The starting design is an antibody Fv whose loops sit against a helix and the neighbouring loops of its target, a glutaredoxin domain-containing protein from Treponema. Every structure and outcome here is a prediction, with no binding experiment behind it.

Target sequence: MEKTLTLFGSNHCGQCATALEYLRSNHINFEYVDITGSGKNLKRFLKMRDSMPLFDDVKKEGRIGIPCLSVNDGEQVFLGVEGLDLSAFR

Starting design: VH: QVQLVQSGAEVKKPGASVKVSCKASGYTFTDDFINWMRQAPGQGLEWMGWIFPKNAYSTYADKFQGRVTFTLDTSISTAYMELSRLRSDDTAVYYCAREGGEDEQYYIDKWGQGTLVTVSS VL: DVVMTQSPLSLPVTLGQPASISCRSSQSLVNSDGVNSLHWYLQKPGQSPQLLIYLGSNRFWGVPDRFSGSGSGTDFTLKISRVEAEDVGVYYCMQNIQSPFTFGQGTKLEIK

Here is the predicted structure of the unmutated complex.
């Protein structure tokens, strides 16, 4: 069973650049979605974010919630990629 | 019907700032993006960026990063574009435009009437 | 940046004759849903731009059926089957698949 990975981030976000490098250097196949790249990208992210309790504290703190890694179009979502066992995604 | 009504023409000196308003009506202001474009006399269209009124997230073209700011007053369904440290080559007609759509596909479908900003000494 | 290249830049046309405008992008404009993020605008003299064709081939509300859009990926065409006097102006293609959004240089259509 092949998993679909999507990293939501922004080209203006340092933590997102770090997450990109982490995934790329580990040869992980993923889609990158720059939420500042188009309105479609931002709305795609917000539709997911605003439907999930995972993001409740992020929103209370006035943060966007990127980078975040989505597995199979939102079946699993992680806030960041640090410390994840990437072997499941290779 | 969707309308975007912009503030009137402005004449500015180099080094000044200008703030153009864009009042929206005929739709739910927070549902759709406001894009800003400009057009120098006799030239083509140039995209400056967008703002999403629901959360005020915005993106600026690199060329304008650091000089342009998009703001909102959602209580009156109005978007603003402020351009600072004006130079003579900022002389242009500035447009706001709504980017909306259906079925999660988006396109700019309504433009304001334009605001001429003239920068001269 | 996605470079949008229009051809021709100047298009003199006899009334009642067809016209065709090409737009090419430096990379694919097909979005994650398989839809073309390519749009066509007309700017009539002294007016703001108005939408003609969205998502490659869809006519916007109120646009006459003599206008049609075709193409996919990197090559797009706007056609006017029979040019009328009211069609005079500058035509722009535009992409919104990625920031910065970019326009073609414009094609000025004139009646000769």
């Amino acid at each position: 069973m092949e998993k679909t990975l999507t990293l939501f981030g922004s080209n203006h976000c340092g933590q997102c650049a770090t997450a990109l490098e982490y995934l790329r250097s580990n040869h992980i196949n993923f889609e990158y979605v720059d939420i500042t790249g188009s309105g479609k990208n931002l709305k795609r992210f917000l539709k997911m974010r605003d439907s999930m309790p995972l993001f409740d504290d992020v929103k209370k703190e006035g943060r966007i919630g990127i980078p975040c890694l989505s597995v199979n179009d939102g079946e699993q979502v992680f806030l960041g990629v640090e410390g994840l066992d990437l072997s499941a995604f290779r | 019907q969707v309308q975007l009504v912009q503030s009137g023409a402005e004449v500015k000196k180099p080094g000044a700032s200008v703030k153009v308003s864009c009042k929206a009506s005929g739709y739910t202001f927070t549902d759709d993006f406001i894009n800003w474009m400009r057009q120098a006399p006799g030239q083509g269209l140039e995209w400056m960026g967008w703002i999403f009124p629901k959360n005020a997230y915005s993106t600026y073209a690199d060329k304008f990063q650091g000089r342009v700011t998009f703001t909102l007053d959602t209580s009156i369904s109005t978007a603003y574009m402020e351009l600072s440290r004006l130079r003579s080559d900022d002389t242009a007609v500035y447009y706001c435009a709504r980017e909306g759509g259906e079925d999660e596909q988006y396109y700019i479908d309504k433009w304001g009437q334009g605001t001429l900003v003239t920068v001269s000494s | 940046d996605v470079v949008m290249t229009q051809s021709p830049l100047s298009l003199p046309v006899t009334l009642g004759q067809p016209a065709s405008i090409s737009c090419r992008s430096s990379q694919s404009l097909v979005n994650s849903d398989g839809v073309n993020s390519l749009h066509w605008y007309l700017q009539k003299p002294g007016q703001s731009p108005q939408l003609l064709i969205y998502l490659g081939s869809n006519r916007f509300w109120g646009v006459p059926d003599r206008f049609s859009g075709s193409g996919s990926g990197t090559d797009f065409t706007l056609k006017i089957s029979r040019v009328e006097a009211e069609d005079v102006g500058v035509y722009y293609c535009m992409q919104n698949i990625q920031s910065p959004f970019t326009f073609g240089q414009g094609t000025k259509l004139e009646i000769k």

Numbering runs sequentially along each chain. Antibody residues are marked heavy or light, and the rest belong to the target.

Heavy F33, W50, F52 and Y57 gather around the target's L42. The target's lysines draw polar partners: light D33 forms a salt bridge with K40, heavy E104 forms one with K47, and the backbone of heavy D31 hydrogen-bonds to K43. Heavy Y106 lies along the same helix, while light S99 and F101 meet the preceding loop at G37 and S38. This design is the first parent sequence, and it holds that role until a variant outranks it.

Q: Heavy F52 rests against L42, K43 and L46. Is the heavy F52→D variant worse at binding the target than the parent sequence?

A: No, it is predicted to be about equivalent, and the parent stays. Aspartate reaches only L42. Heavy Y57 gains contact with I35 and T36, while the hydrogen bonds from heavy Y57 to R49 and heavy T59 to T36 disappear. The new packing may offset the losses.

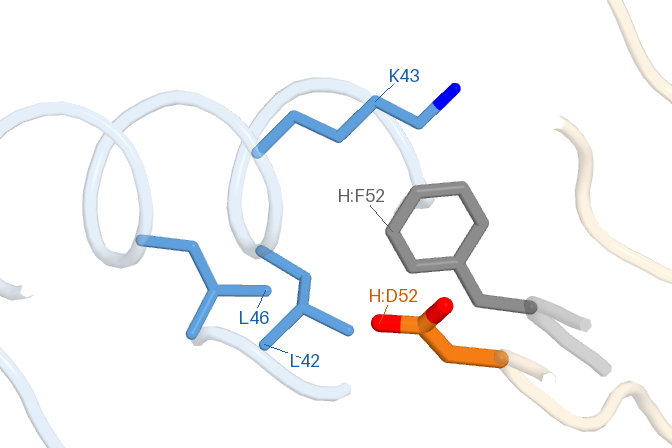
Heavy F52→D, with the old side chain in gray, the new one in orange, and target residues L42, K43 and L46 in blue. Here and below, any dashes link polar atoms that lie close in one sampled model; a bond that most other predictions lack is treated as absent in the text.

Q: Heavy D32 only grazes K43, while heavy F33 covers G39, L42 and K43. Suppose heavy D32→E/F33→Y were present. Would the antibody become a poorer binder?

A: Yes, a far poorer one by prediction, with no reliable placement on the target. The added hydroxyl may lack room against the helix, but either mutation could be responsible.

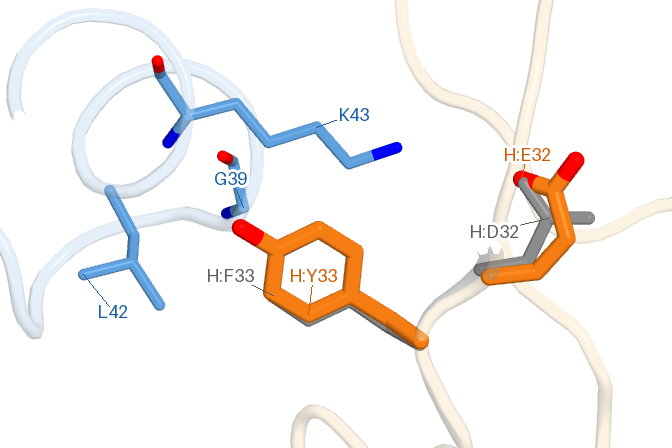
Heavy D32→E/F33→Y, overlaid on the parent's pose beside G39, L42 and K43.

Q: Heavy W50 lies against T36, S38 and L42, and light Q98 just brushes G37. True or false: heavy W50→H/light Q98→T strengthens binding.

A: False; predicted binding gets much weaker, and the bound arrangement becomes uncertain. Histidine is smaller and more polar than tryptophan and may cover L42 poorly, though this round cannot separate the mutations.

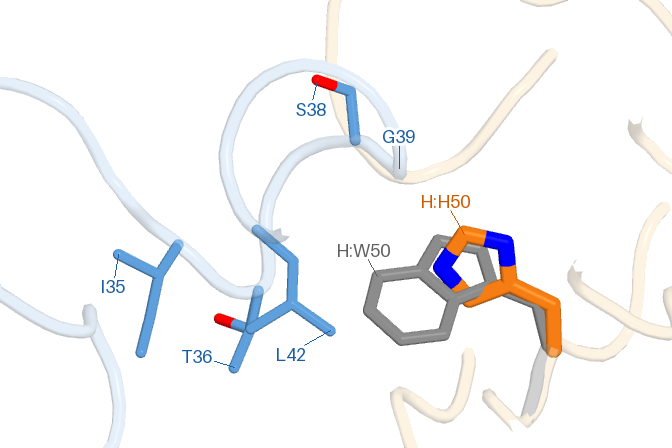
Heavy W50→H, overlaid on the parent's pose near T36, S38 and L42.

Q: Heavy F33→P replaces the ring that covers G39, L42 and K43. What is its effect on affinity?

A: Computed affinity drops sharply, and no dependable complex emerges. Because G39 has no side chain, a flat ring can lie close to the helix there. Proline probably cannot fill that space, and it may also distort the antibody's backbone.

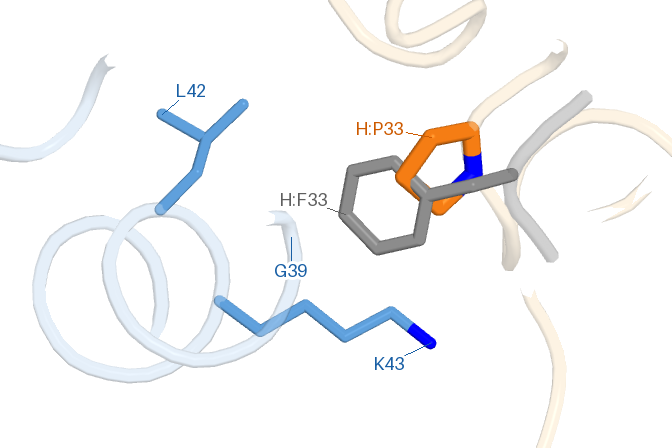
Heavy F33→P beside G39, L42 and K43.

Q: Would heavy F52→Y, which adds a hydroxyl to the ring touching L42, K43 and L46, hurt how the antibody sticks to the target?

A: No, it is predicted to help, and this variant becomes the parent sequence. Tyrosine keeps the same partners, and heavy Y57 gains contact with T36. The hydrogen bonds from heavy Y57 to R49 and heavy T59 to T36 are lost, as they are with aspartate. A ring with a polar tip may suit a patch of leucines and lysine, but the contacts do not clearly explain the gain.

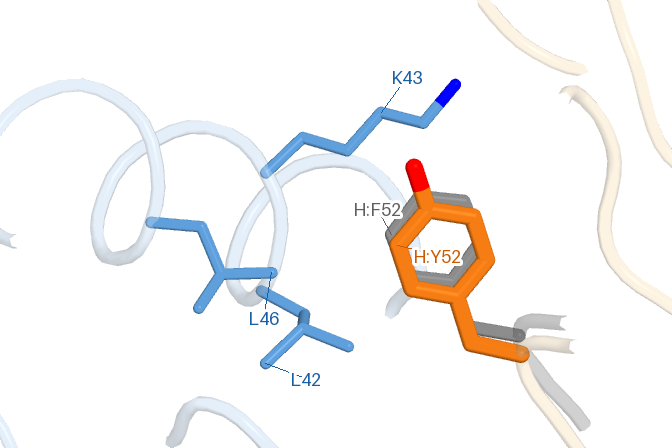
Heavy F52→Y beside L42, K43 and L46.

Q: In this parent, heavy F33 still covers G39, L42 and K43, and heavy W50 touches T36 and L42. Suppose heavy F33→P/W50→Y were present. Would the antibody bind more poorly?

A: Yes, it is expected to bind far more poorly, and its position on the target is unresolved. The proline alone does comparable harm in the starting design, so this says little about tyrosine at heavy position 50.

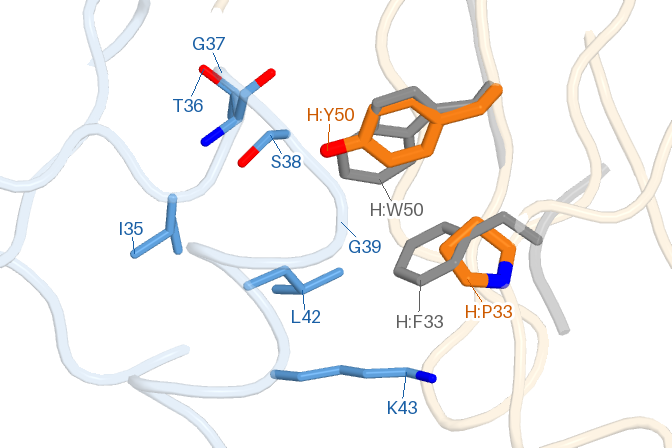
Heavy F33→P/W50→Y with the target's I35 to G39 stretch, L42 and K43.

Q: Heavy F33→P now comes alone, removing the ring over G39, L42 and K43 with heavy Y52 in place. Is this variant worse at binding than the parent sequence?

A: Yes, it is predicted to be much worse, again without a trustworthy pose. The nearby tyrosine apparently cannot make up for the proline.

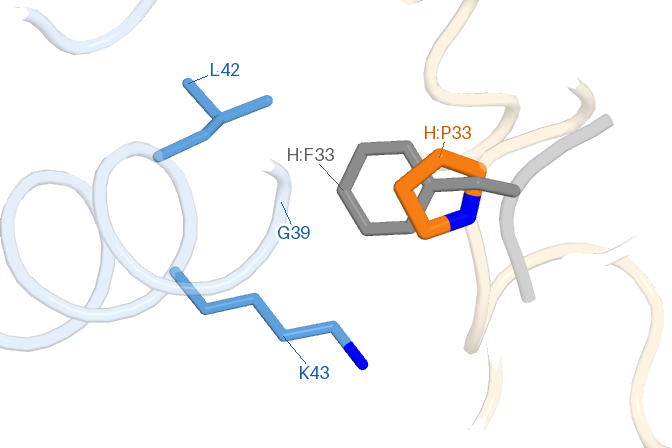
Heavy F33→P in the heavy Y52 background, with G39, L42 and K43.

Q: Light N96 makes only glancing contact with S38. True or false: light N96→R strengthens binding.

A: False; modelled binding gets far weaker, and there is no clear complex to inspect. A long, positive arginine may crowd the target's loop or be repelled by the nearby lysines. A residue that hardly touches the target can still be hard to replace.

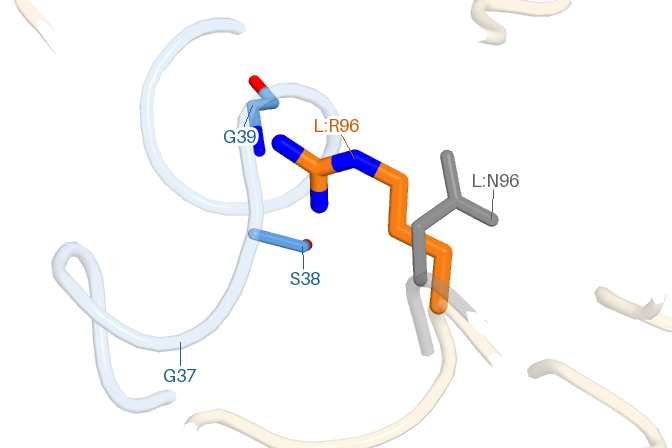
Light N96→R, overlaid on the parent's pose near G37, S38 and G39.

Q: Light D33 forms a salt bridge with K40. How does light D33→Q affect affinity?

A: Predicted affinity falls steeply, leaving the antibody with no convincing placement. Glutamine is longer and neutral, so the likely cost is the lost charge pairing with K40.

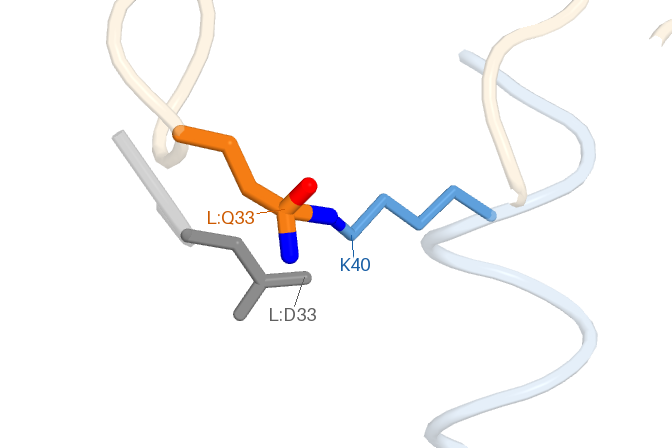
Light D33→Q beside K40.

Q: Heavy Y57 spans I35, T36, L42 and I64, while heavy Y106 lies on G39, K40 and K43. Would heavy Y57→I/Y106→F hurt binding?

A: No, the prediction shows no real effect, so the parent stays. Phenylalanine keeps the contacts of heavy Y106, isoleucine holds only L42, and light S99 loses its side-chain hydrogen bonds to the backbone of T36 and G37. Neither tyrosine hydroxyl seems essential, although opposing effects could be cancelling.

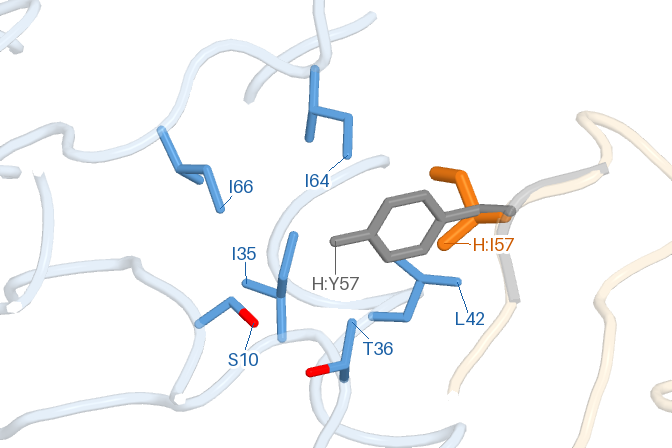
Heavy Y57→I among target residues including I35, T36, L42 and I64.

Q: Heavy Y57 touches I35, T36, L42 and I64, whereas heavy G100 has no consistent contact with the target. Is the heavy Y57→F/G100→I variant worse at binding than the parent sequence?

A: Yes, it is computed to be far worse, with no well-defined bound structure. Since heavy position 57 accepts isoleucine in the previous round, suspicion falls on replacing the glycine, which could reshape the third heavy loop. Neither mutation is tested alone, however.

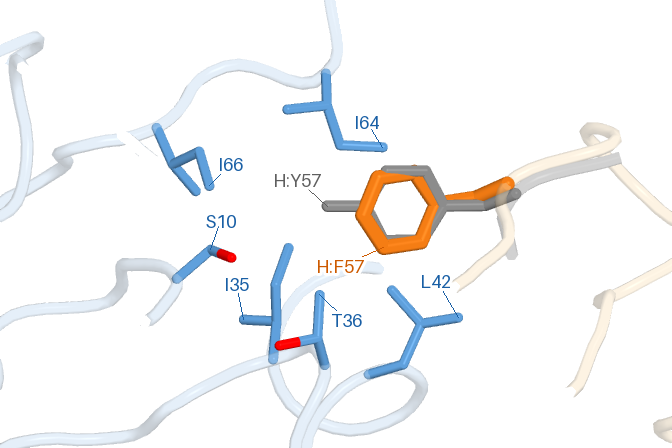
Heavy Y57→F among target residues including I35, T36, L42 and I64.

Q: Heavy T59 leans on T36, and light S99 nestles against G37 while hydrogen-bonding to the backbone of T36 and G37. Suppose heavy T59→Q/light S99→Y were present. Would the antibody become a poorer binder?

A: Yes, a much poorer one is predicted, and its contacts cannot be read with confidence. Both mutations enlarge small residues beside the target's loop, so crowding from either is plausible.

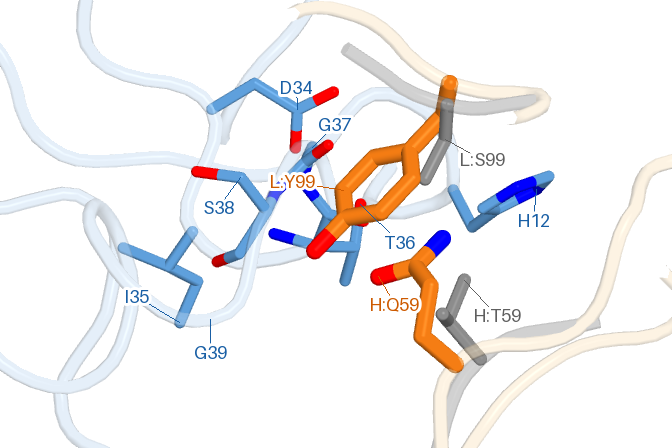
Heavy T59→Q/light S99→Y, overlaid on the parent's pose near H12, T36, G37 and S38.

Q: Light D33→N swaps the acid paired with K40 for an amide of nearly the same shape. True or false: this strengthens binding.

A: False; binding is expected to weaken greatly, and no reliable pose is found. With both asparagine and glutamine faring badly, the negative charge is probably what matters here.

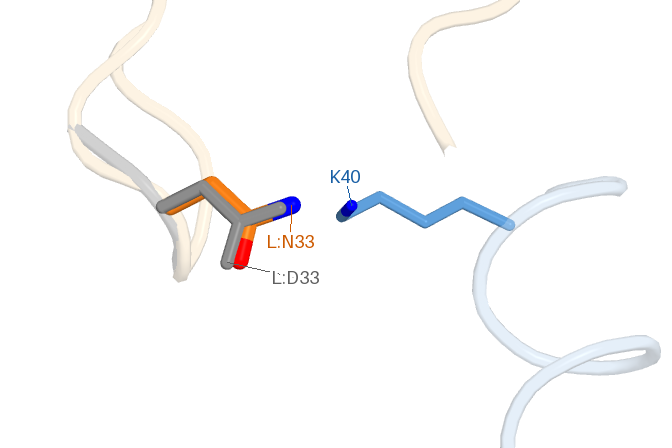
Light D33→N, overlaid on the parent's pose beside K40.

Q: Heavy Y106 rests on G39, K40 and K43, and light D33 pairs with K40. What does heavy Y106→G/light D33→G do to affinity?

A: Modelled affinity decreases greatly, and the complex is left uncertain. Losing the light D33 charge could explain this alone, so the cost of removing the heavy Y106 ring cannot be judged here.

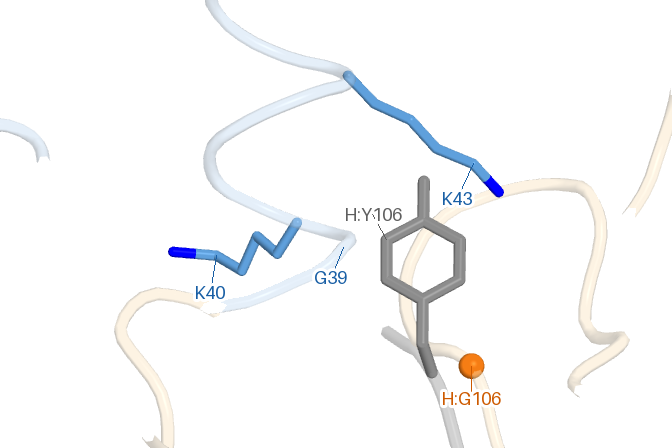
Heavy Y106→G beside G39, K40 and K43.

Q: Heavy N55 skims L46 and I64, and light N31 only just reaches K40 in this parent. Would heavy N55→I/light N31→D hurt how the antibody sticks?

A: No, it is predicted to help a great deal, and both mutations join the parent sequence. Heavy I55 settles against L46, and light D31 forms a salt bridge with K40 alongside light D33. The backbone hydrogen bond from heavy E104 to K40 goes, as do the side-chain hydrogen bonds from light S99 to T36 and G37. Each new residue suits its partner, nonpolar against leucine and acidic against lysine, so either or both may drive the gain.

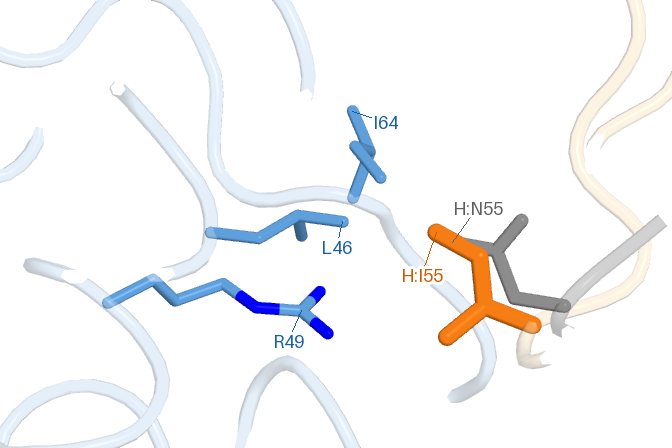
Heavy N55→I beside L46, R49 and I64.

Q: Light F101 sits against S38. Is the light F101→R variant worse at binding than the parent sequence?

A: Yes, it is predicted to be worse. Arginine makes only faint contact with G37, S38 and G39. Heavy F33 loses L42, heavy W50 gains G39, and K43 trades its hydrogen bond with the backbone of heavy D31 for one with that of heavy G101. The phenylalanine ring may help seat the whole interface, and a positive charge is probably unwelcome near the lysines.

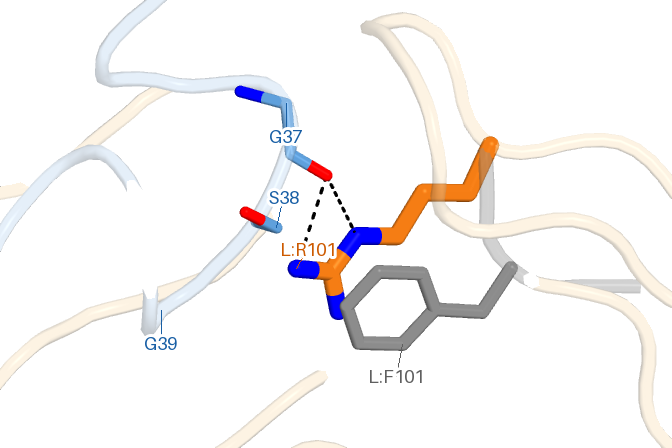
Light F101→R beside G37, S38 and G39.

Q: Heavy Y106 now lies against K40 and K43. Suppose heavy Y106→D were present. Would the antibody become a poorer binder?

A: No, it is expected to be about as good as before, and the parent is kept. Aspartate forms a salt bridge with K43, while heavy D31 loses its backbone hydrogen bond to that lysine. Charge pairing seems to repay roughly what is lost.

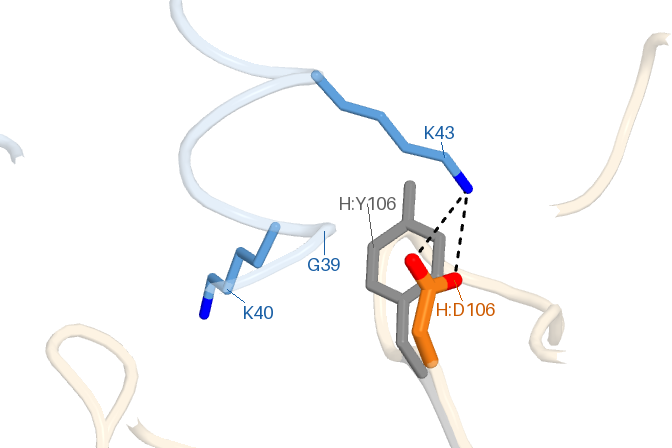
Heavy Y106→D beside G39, K40 and K43.

The best design of the series carries heavy F52→Y/N55→I and light N31→D. It is predicted to bind far better than the start, with a confidently modelled interface.

Its sequence: VH: QVQLVQSGAEVKKPGASVKVSCKASGYTFTDDFINWMRQAPGQGLEWMGWIYPKIAYSTYADKFQGRVTFTLDTSISTAYMELSRLRSDDTAVYYCAREGGEDEQYYIDKWGQGTLVTVSS VL: DVVMTQSPLSLPVTLGQPASISCRSSQSLVDSDGVNSLHWYLQKPGQSPQLLIYLGSNRFWGVPDRFSGSGSGTDFTLKISRVEAEDVGVYYCMQNIQSPFTFGQGTKLEIK

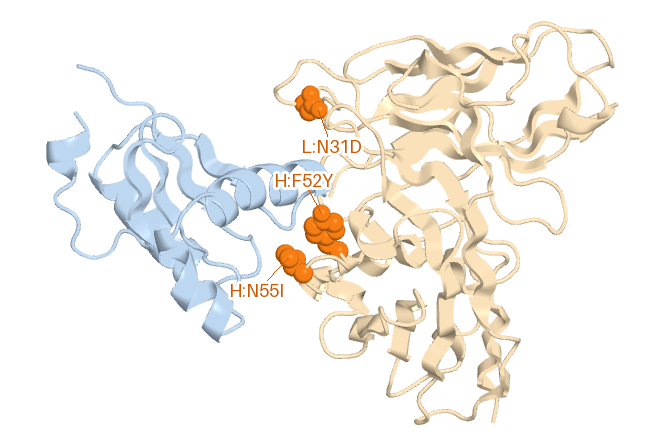
The whole complex, with the target in pale blue, the antibody in pale orange, and heavy Y52, heavy I55 and light D31 as orange spheres.

The predictions favor a binder that meets K40 with negative charge and covers L42 and L46 with nonpolar surface. The clearest cases are aspartate at light 33 and phenylalanine at heavy 33, along with tyrosine over phenylalanine at heavy 52. Aspartate at light 31 and isoleucine at heavy 55 are favored as a pair. Along the target's T36 to S38 loop, phenylalanine is preferred to arginine at light 101. Keeping heavy W50 and the small heavy T59 and light S99 also looks prudent, as does keeping heavy G100, though that evidence comes only from paired mutations.

There is more freedom at heavy 106, where a ring or an acid can serve the lysines, and perhaps at heavy 57. The predictions argue against neutralizing light D33, putting proline at heavy 33, or bringing arginine to light 96 or 101, beside a target surface already rich in positive charge.